The target is the chromosomal replication initiator DnaA C-terminal domain-containing protein.

Target sequence: MKIEHIKDLIEEKTKLKLQTDSRLQHLVYTRAVLFTLCKKYTTSTLYEIGKLVGRDHASVLHGIKLYNQVIQRYDDRYKDLYNEIEFKIRVHLKLSLKHKDIKYYKHKYGKILVEHRQLLRKYRNLQKKTND

Starting minibinder sequence: SEEIERKLEEIAEHISELFDLLDEAEDLIDEAEEAAEGDSDESEERRRELAGQITSILSQLRSILSRARSLVDEVEAALAQ

A model of the two together, with the target as the first chain:
């Protein structure tokens, strides 16, 4: 899988343009997700990865450390983004399902199940209100 | 009101569709967990197929749930008038 494709997936999901000089936190964090996934799933060098967004290899290395040490631990929004894009990459590369992927699916399924039960309770209450 | 009754019917259809898709998603996830233990070429192809199916069904579930919740909000607001 090519690093340009990973960038396209992230830009499509976030609606952001990642090749900018901006240092706003949401762009720094999103580029960190991009760098980390490119390093994990491609053979491209840090130099090549940096060229995607106009950054040098030191900035790419810093972004990878930032993701692994800070963002992954403390910001579920970007951890969820990473996991969603990682899943698409793994499907595209035809990689086997892993225990981590199954745990991710069970988590998403569980959230939807709870919301469905809440919806059903609200629906039953609305039926009672309209049965007068 | 006829509009409220129509929306309630639509909510009921979404709830039924969600129930069916939740059963299917559970079966797919259970099958994926079983397939994760196999090491044959057939097991690997099945794992890839399951990943695509599970991603699709979870996306459908989220979309339907969002629409149904919106309709519930609309009926709740109408009944508060």
């Amino acid at each position: 899988m090519k690093i340009e494709h990973i960038k396209d997936l992230i830009e499509e999901k976030t609606k952001l343009k990642l090749q900018t000089d901006s240092r706003l936190q949401h762009l720094v964090y999103t580029r960190a997700v991009l760098f980390t996934l490119c390093k994990k799933y491609t053979t491209s060098t840090l130099y090549e990865i940096g060229k995607l967004v106009g950054r040098d290899h030191a900035s790419v290395l810093h972004g990878i450390k930032l993701y692994n040490q800070v963002i992954q631990r403390y910001d579920d929004r970007y951890k969820d983004l990473y996991n969603e894009i990682e899943f698409k990459i793994r499907v595209h590369l035809k990689l086997s399902l892993k225990h981590k992927d199954i745990k991710y699916y069970k988590h998403k399924y569980g959230k939807i199940l709870v919301e469905h039960r809440q919806l059903l309770r609200k629906y039953r209450n609305l039926q009672k209100k309209t049965n007068d | 009101s006829e509009e409220i009754e129509r929306k309630l019917e639509e909510i009921a259809e979404h709830i039924s569709e969600l129930f069916d898709l939740l059963d299917e998603a559970e079966d797919l996830i259970d099958e994926a967990e079983e397939a994760a233990e196999g090491d044959s070429d057939e097991s690997e192809e099945r794992r890839r197929e399951l990943a695509g199916q599970i991603t699709s069904i979870l996306s459908q579930l989220r979309s339907i749930l969002s629409r149904a919740r919106s309709l519930v909000d609309e009926v709740e607001a109408a009944l508060a008038q």

Every structure and every effect described here comes from a computer prediction rather than a measurement.

The first variant, L50Y/L61Y/V72L, is predicted to bind far worse than the starting design. All three mutations enlarge side chains on the binder's second helix. Originally, Leu50 grazes target Leu97, Leu61 rests against target Ile112, and Val72 meets target Leu119 and Lys122. Crowding is plausible, but the variant has no reliable modelled pose, so the cause stays uncertain.

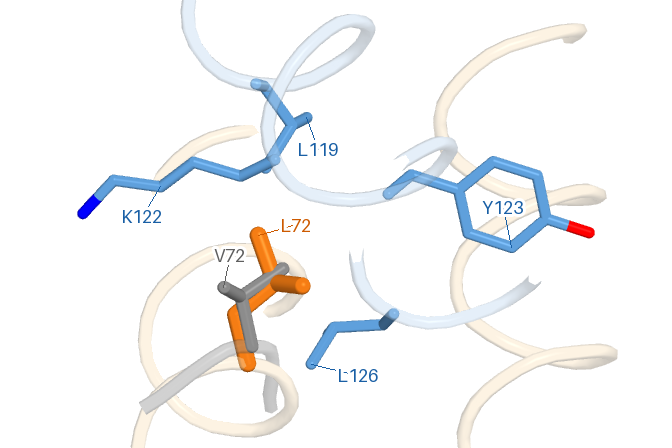
V72L laid onto the starting pose near target Leu119, Lys122, Tyr123 and Leu126, with the old side chain gray, the new one orange and target residues blue. Only one of the repeated predictions is pictured each time, with dashes for its possible hydrogen bonds; the text counts only contacts that most of the models share.

I11S/A51G/L79F leaves predicted binding about the same. Ser11, on the first helix, keeps little of the isoleucine's contact with target Tyr123, and Gly51 lets go of target Leu97. Near the binder's C-terminus, Phe79 reaches target Leu126 as well as Lys129 and Thr130. The changes may be individually mild or may cancel, and the starting design remains the parent sequence.

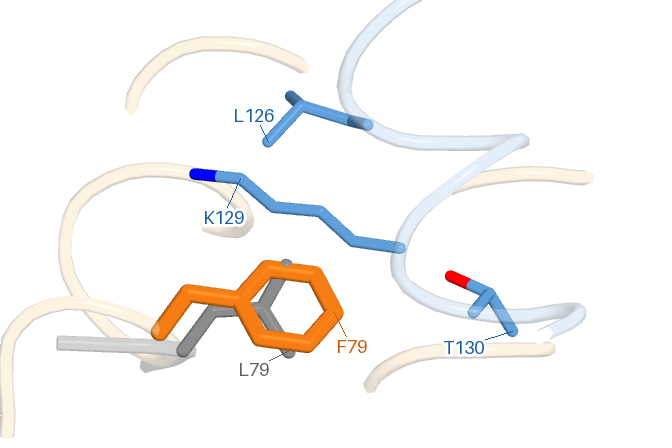
L79F beside target Leu126, Lys129 and Thr130, with the old binder laid onto the new pose.

L8H/I11S/R48A underperforms in silico. Leu8 lies against target Tyr123, Leu126 and Thr130, whereas the more polar His8 keeps only Tyr123 and adds Gln127. Ser11 again mostly leaves that tyrosine, and Ala48 loses the arginine's contact with target Lys94. Since I11S was tolerated in the previous variant, the other two mutations are likelier suspects, though weakening two neighbors of Tyr123 together could also matter.

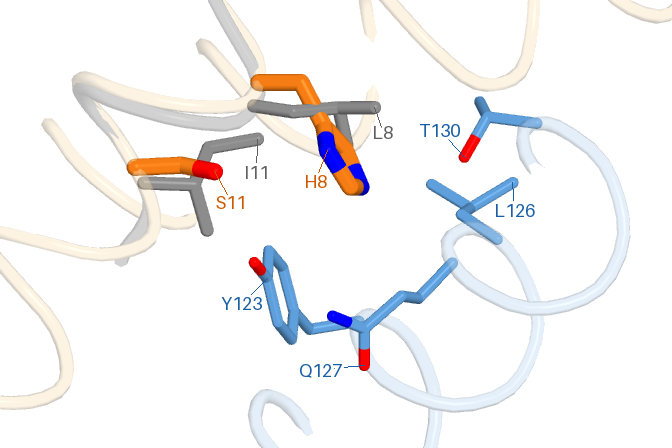
L8H and I11S with target Tyr123, Leu126, Gln127 and Thr130.

For F19A/R69N, the predicted effect is positive, and this variant becomes the parent sequence. Position 19 only brushes target His116 with either side chain. Arg69 had a salt bridge to target Glu115, which Asn69 gives up for glancing contacts with target Leu119 and Lys122. Elsewhere, binder Leu22 gains contact with target Ile112. These contacts do not readily explain the gain, but that salt bridge appears dispensable.

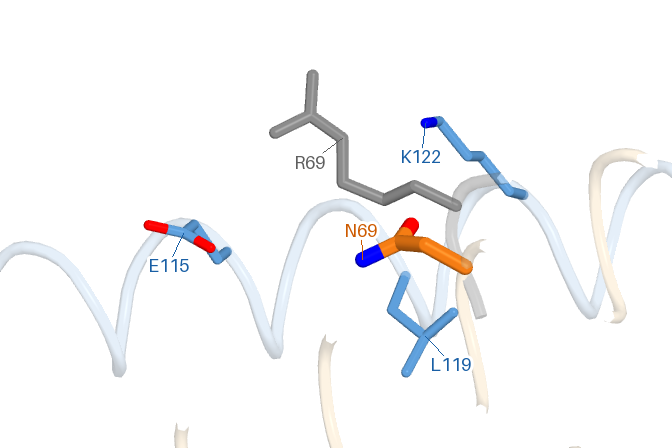
R69N among target Glu115, Leu119 and Lys122.

R47N/L58Q/L79K is predicted to bind worse than the new parent sequence, despite adding hydrogen bonds. Position 47 moves from Leu97 to Ser96 in the target's loop. Gln58 stays against target Tyr105 and bonds to its backbone, while Lys79 bonds to target Thr130 and the backbone of Leu126. Polar groups pay a price for leaving water, so these bonds may not make up for two lost leucines.

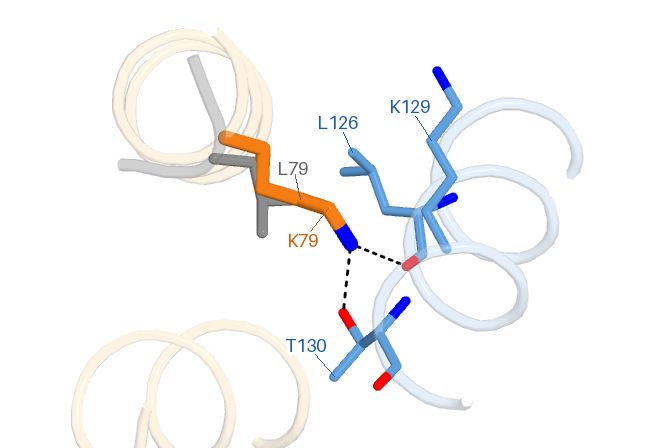
L79K next to target Leu126, Lys129 and Thr130.

With L65D/L79V, the predicted effect is negative. Leu65, midway along the second helix, covers target Ile112 and Glu115. Aspartate removes that nonpolar cover and puts a negative charge close to Glu115, which probably repels it. The shorter Val79 also loses target Thr130 and keeps only Lys129, so both mutations may contribute.

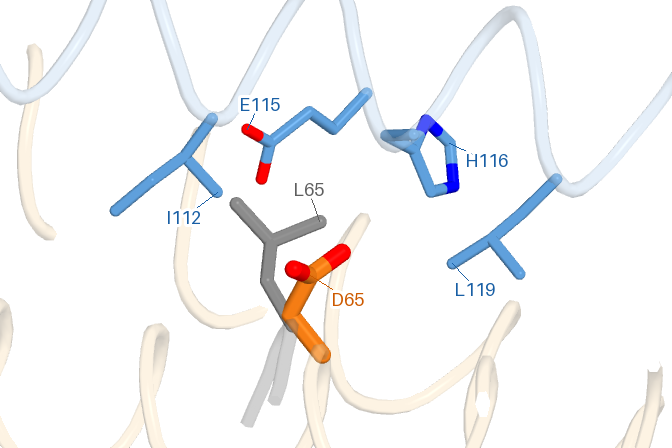
L65D facing target Ile112, Glu115, His116 and Leu119.

L18H/R47L/L58F outperforms the parent sequence in silico and takes its place. His18 keeps the leucine's contact with target His116 and adds a hydrogen bond to it. Leu47 lies against both Ser96 and Leu97 in the target's loop. Where Leu58 reached only target Tyr105, Phe58 spans Tyr105, Lys108, Tyr109 and Ile112. A broad ring should suit that patch of aromatic and aliphatic carbon, although the three mutations cannot be credited separately.

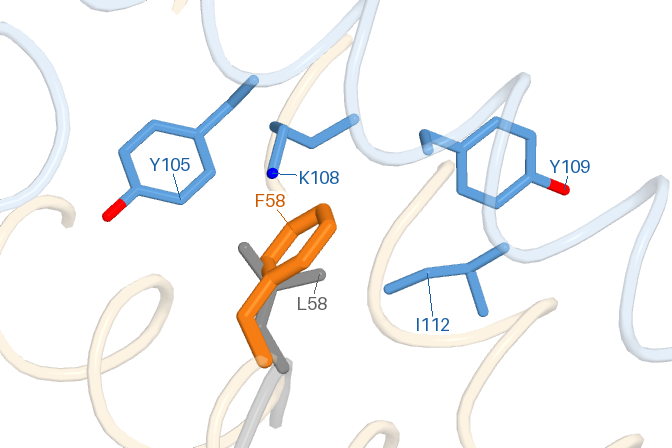
L58F with target Tyr105, Lys108, Tyr109 and Ile112.

E26R/L47G makes no appreciable difference in silico, so the parent sequence stays. Position 26 leans on target Tyr109 with either charge, perhaps because both side chains offer a carbon stem. Gly47 loses target Ser96 and only skims Leu97, which suggests that the newly acquired leucine is not essential.

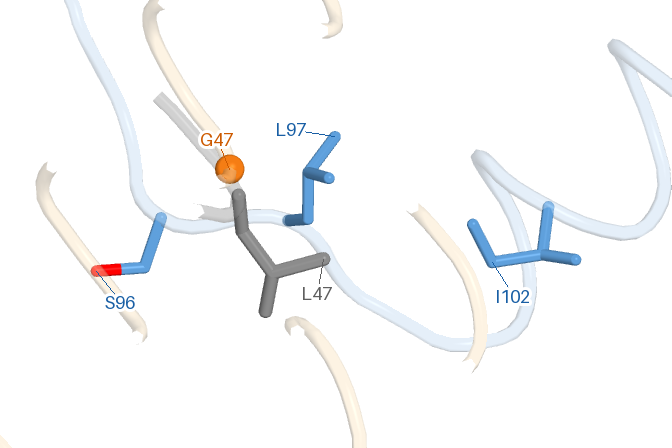
L47G near target Ser96, Leu97 and Ile102.

The variant L22G/E44K/L79I is predicted to bind worse. Leu22 sits against target Tyr109 and His116, and glycine replaces that packing with a backbone hydrogen bond to Tyr109, possibly loosening the binder's helix too. Lys44 loses the glutamate's hydrogen bond to target Ser96, and Ile79 keeps target Thr130 but drops Lys129. Any of these losses could matter.

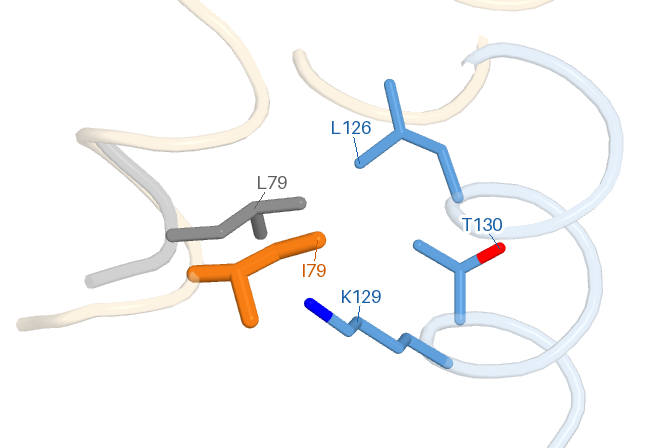
L79I alongside target Leu126, Lys129 and Thr130.

A35V/A51Q underperforms the parent sequence in silico. Position 35 has no steady contact with the target before or after. Ala51 fits against target Phe87 and Leu97, but the longer glutamine leaves them to hydrogen bond with target Asp101 and Tyr105. The pose shifts, and binder Ala25 and Ala32 lose their contacts. Position 51 may have little room, which would fit the earlier tolerance of glycine.

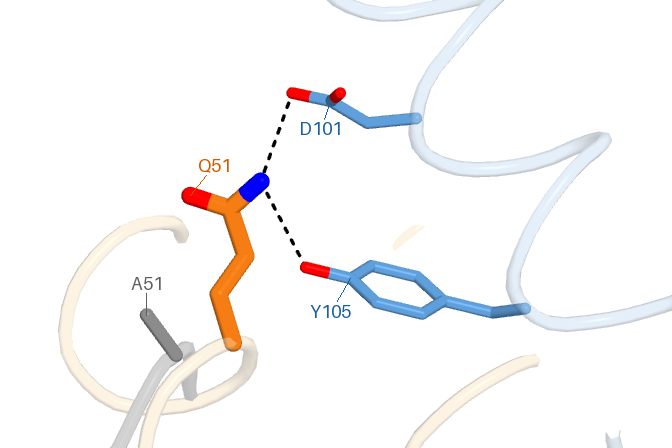
A51Q with target Asp101 and Tyr105, the old binder laid onto the new pose.

The predicted effect of A51R/F58L/V75A is negative. Arg51 leaves target Phe87 and Leu97 for Tyr105 and a salt bridge with Asp101, and the pose moves again. Leu58 retains only target Lys108 from the patch that phenylalanine covered, while Ala75 still meets target Leu126, as valine did. The result is consistent with a preference for a small residue at 51 and a ring at 58, without isolating either.

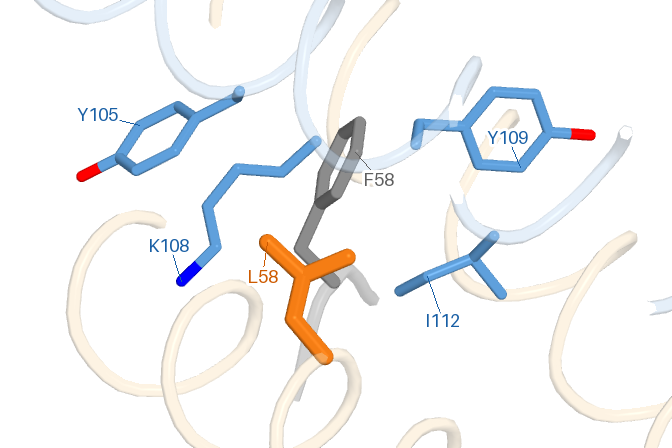
F58L opposite target Tyr105, Lys108, Tyr109 and Ile112.

E5Q/E24L is predicted to bind about as well as the parent sequence. Neither glutamate has a steady partner on the target. Gln5 just grazes target Thr130 and Leu24 stays out of contact, so the added nonpolar surface has nothing on the target to cover.

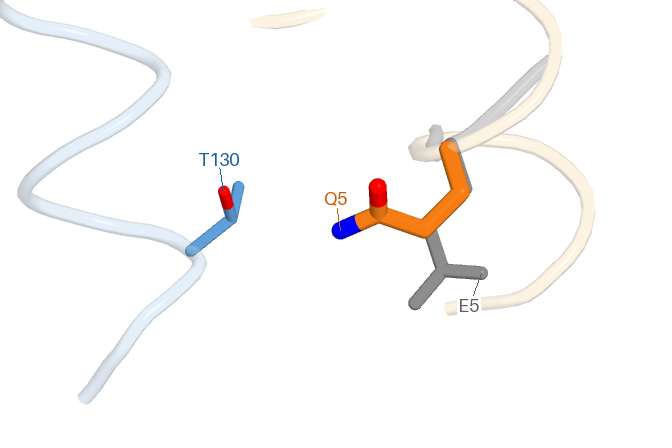
E5Q near target Thr130.

For H18E/R62E, the predicted effect is neutral, although the pose shifts. Glu18 preserves the hydrogen bond to target His116 without the histidine's packing. Arg62 lies against target Ile112 and pairs with Glu115, whereas Glu62 forms a salt bridge with target Lys108. With both charges within reach on the target, position 62 seems able to find a partner either way.

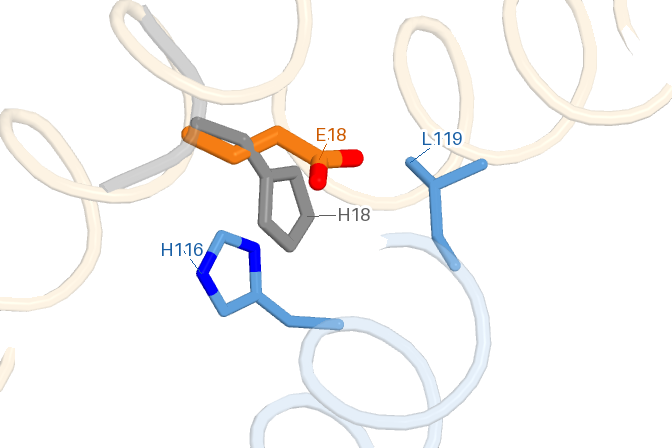
H18E beside target His116 and Leu119, with the old binder laid onto the new pose.

I15L/A68L performs much like the parent sequence in silico. Leu15 keeps the isoleucine's contacts with target Leu119, Leu120 and Tyr123 and adds His116. Leu68 meets target Leu119 just as alanine did. This hydrophobic stretch appears to accept either arrangement, with no net reward for the extra bulk.

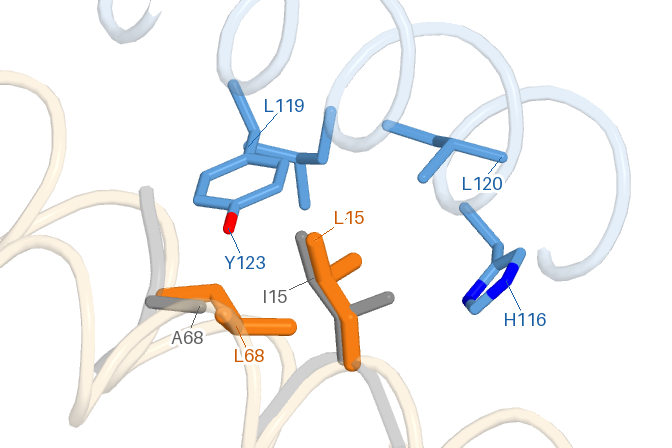
I15L and A68L around target His116, Leu119, Leu120 and Tyr123.

I4A/A32R is predicted to bind worse. Ala4 loses only a faint contact with target Thr130. Ala32 sits against target Ile102, and arginine keeps that contact while adding Tyr105 and a salt bridge to Asp101. However, the pose shifts, separating binder Leu47 from target Leu97 and breaking the hydrogen bond from binder Glu44 to target Ser96. The long side chain may cost more in fit than its charge returns.

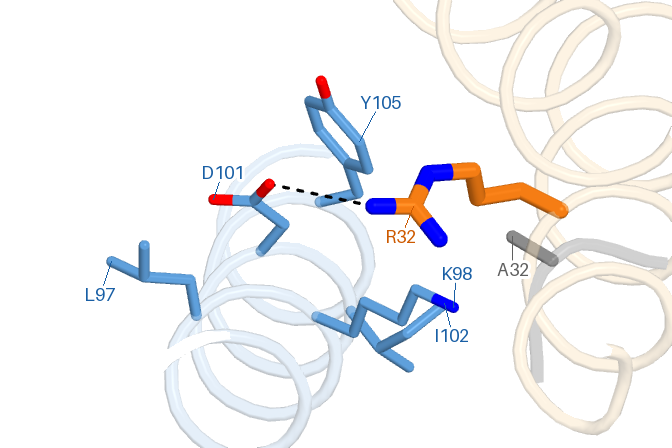
A32R with target Leu97, Lys98, Asp101, Ile102 and Tyr105.

L8G/A36V leaves predicted binding essentially unchanged. Gly8 gives up the leucine's hold on target Leu126 and Thr130 and only brushes Tyr123. At the other end of the first helix, Val36 settles against target Lys98, His99 and Ile102, where alanine made only light contact. A gain may offset a loss, or Leu8 may matter less than its contacts suggest.

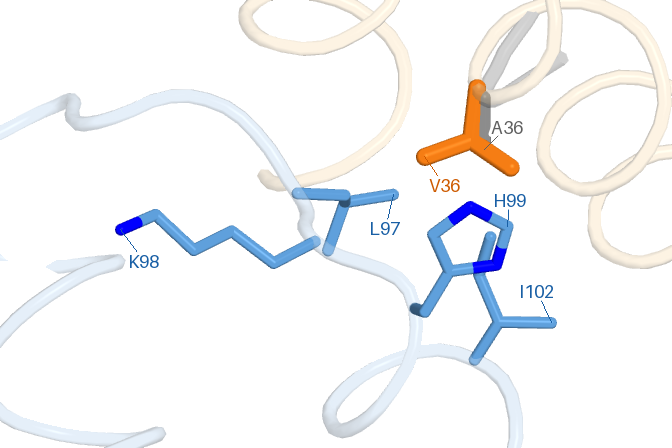
A36V next to target Leu97, Lys98, His99 and Ile102.

In silico, I15V/L47F/A68I underperforms. The shorter Val15 loses the isoleucine's close packing with target Leu119, Leu120 and Tyr123. Phe47 leaves target Ser96 and Leu97 for Lys98 and Ile102 as the pose shifts, while Ile68 keeps the alanine's contact with target Leu119. Too little bulk at 15 and too much at 47 are both plausible causes, given that Leu15 and Gly47 were tolerated.

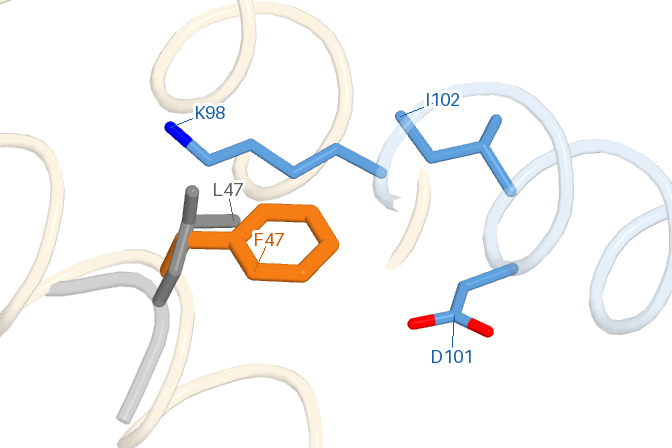
L47F near target Lys98, Asp101 and Ile102, with the old binder laid onto the new pose.

E33I/E44K/L65V has a negative predicted effect. Ile33 still touches target Ile102 but cannot keep the glutamate's salt bridge with Lys106. Lys44 trades the hydrogen bond to target Ser96 for contact with Lys94, in a region already rich in positive charge. Val65 falls short of the leucine's packing against target Glu115 and Leu119. Each is a credible contributor.

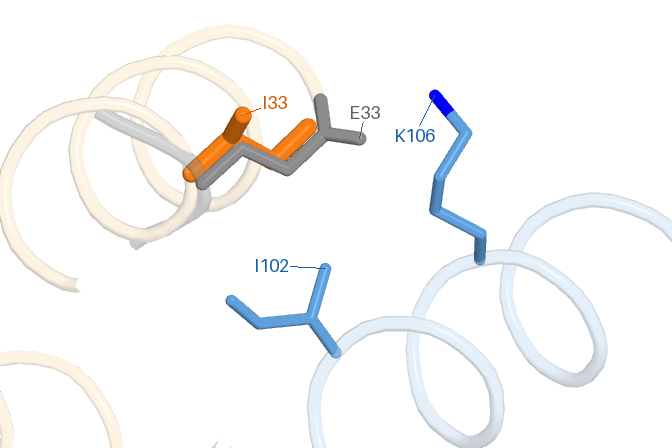
E33I facing target Ile102 and Lys106.

A12L/E76K is predicted to bind about the same as the parent sequence. Position 12 meets target Tyr123 as either alanine or leucine, and Lys76 loosens the glutamate's contact with target Leu126. Binder Asn69 gains a hydrogen bond to target Lys122, with no net benefit. The parent sequence is retained.

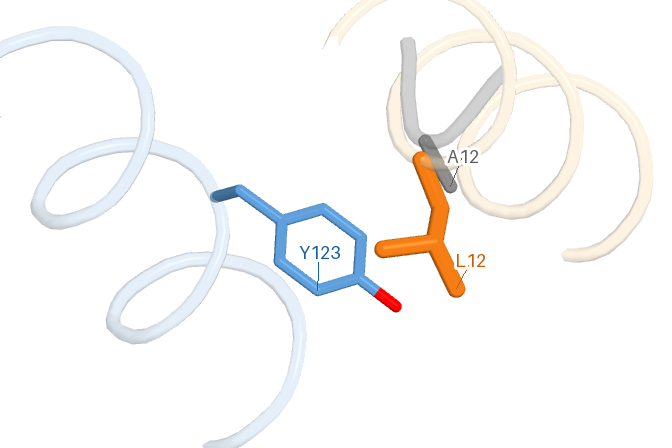
A12L beside target Tyr123.

The best design overall carries F19A/R69N and L18H/R47L/L58F. It outperforms the starting design in silico, and its interface is modelled with confidence.

Final sequence: SEEIERKLEEIAEHISEHADLLDEAEDLIDEAEEAAEGDSDESEERLRELAGQITSIFSQLRSILSRANSLVDEVEAALAQ

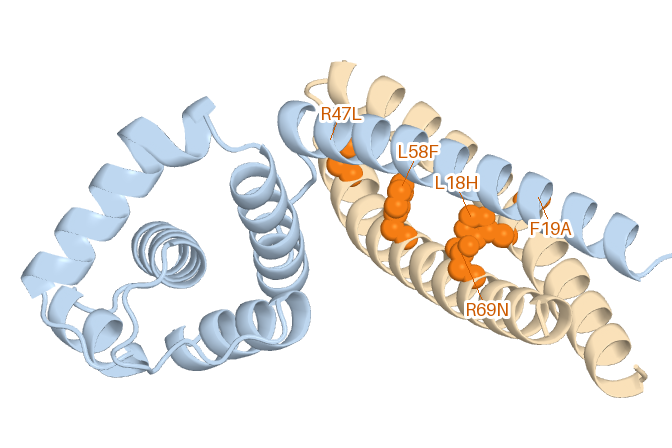
The final complex, with the target pale blue, the binder pale orange and side chains that differ from the start as orange spheres.

The predictions favor two binder helices that cover the target's aromatic and aliphatic stripe from Ile102 to Leu126. Because mutations came in groups, each preference is an inference. At the center, the favored residues are phenylalanine at binder position 58, across target Tyr105, Lys108, Tyr109 and Ile112, and leucines at 22 and 65. Position 15 suits isoleucine or leucine against target Leu119, Leu120 and Tyr123, and position 79 suits leucine or phenylalanine by target Lys129 and Thr130.

The favored polar contacts are a hydrogen bond from binder position 18 to target His116, a salt bridge from binder Glu33 to target Lys106, and glutamate rather than lysine at 44, beside the target's loop. Binder positions 26 and 62 appear to accept either charge.

The predictions favor keeping binder positions 32 and 51 small, since long side chains reaching for target Asp101 come with a shifted pose and poorer modelled binding. They also argue against aspartate at 65 near target Glu115, a bulky ring at 47, and enlarging 50, 61 and 72 together. Against this target, trading well-fitted nonpolar contacts for extra hydrogen bonds or salt bridges is generally not predicted to pay.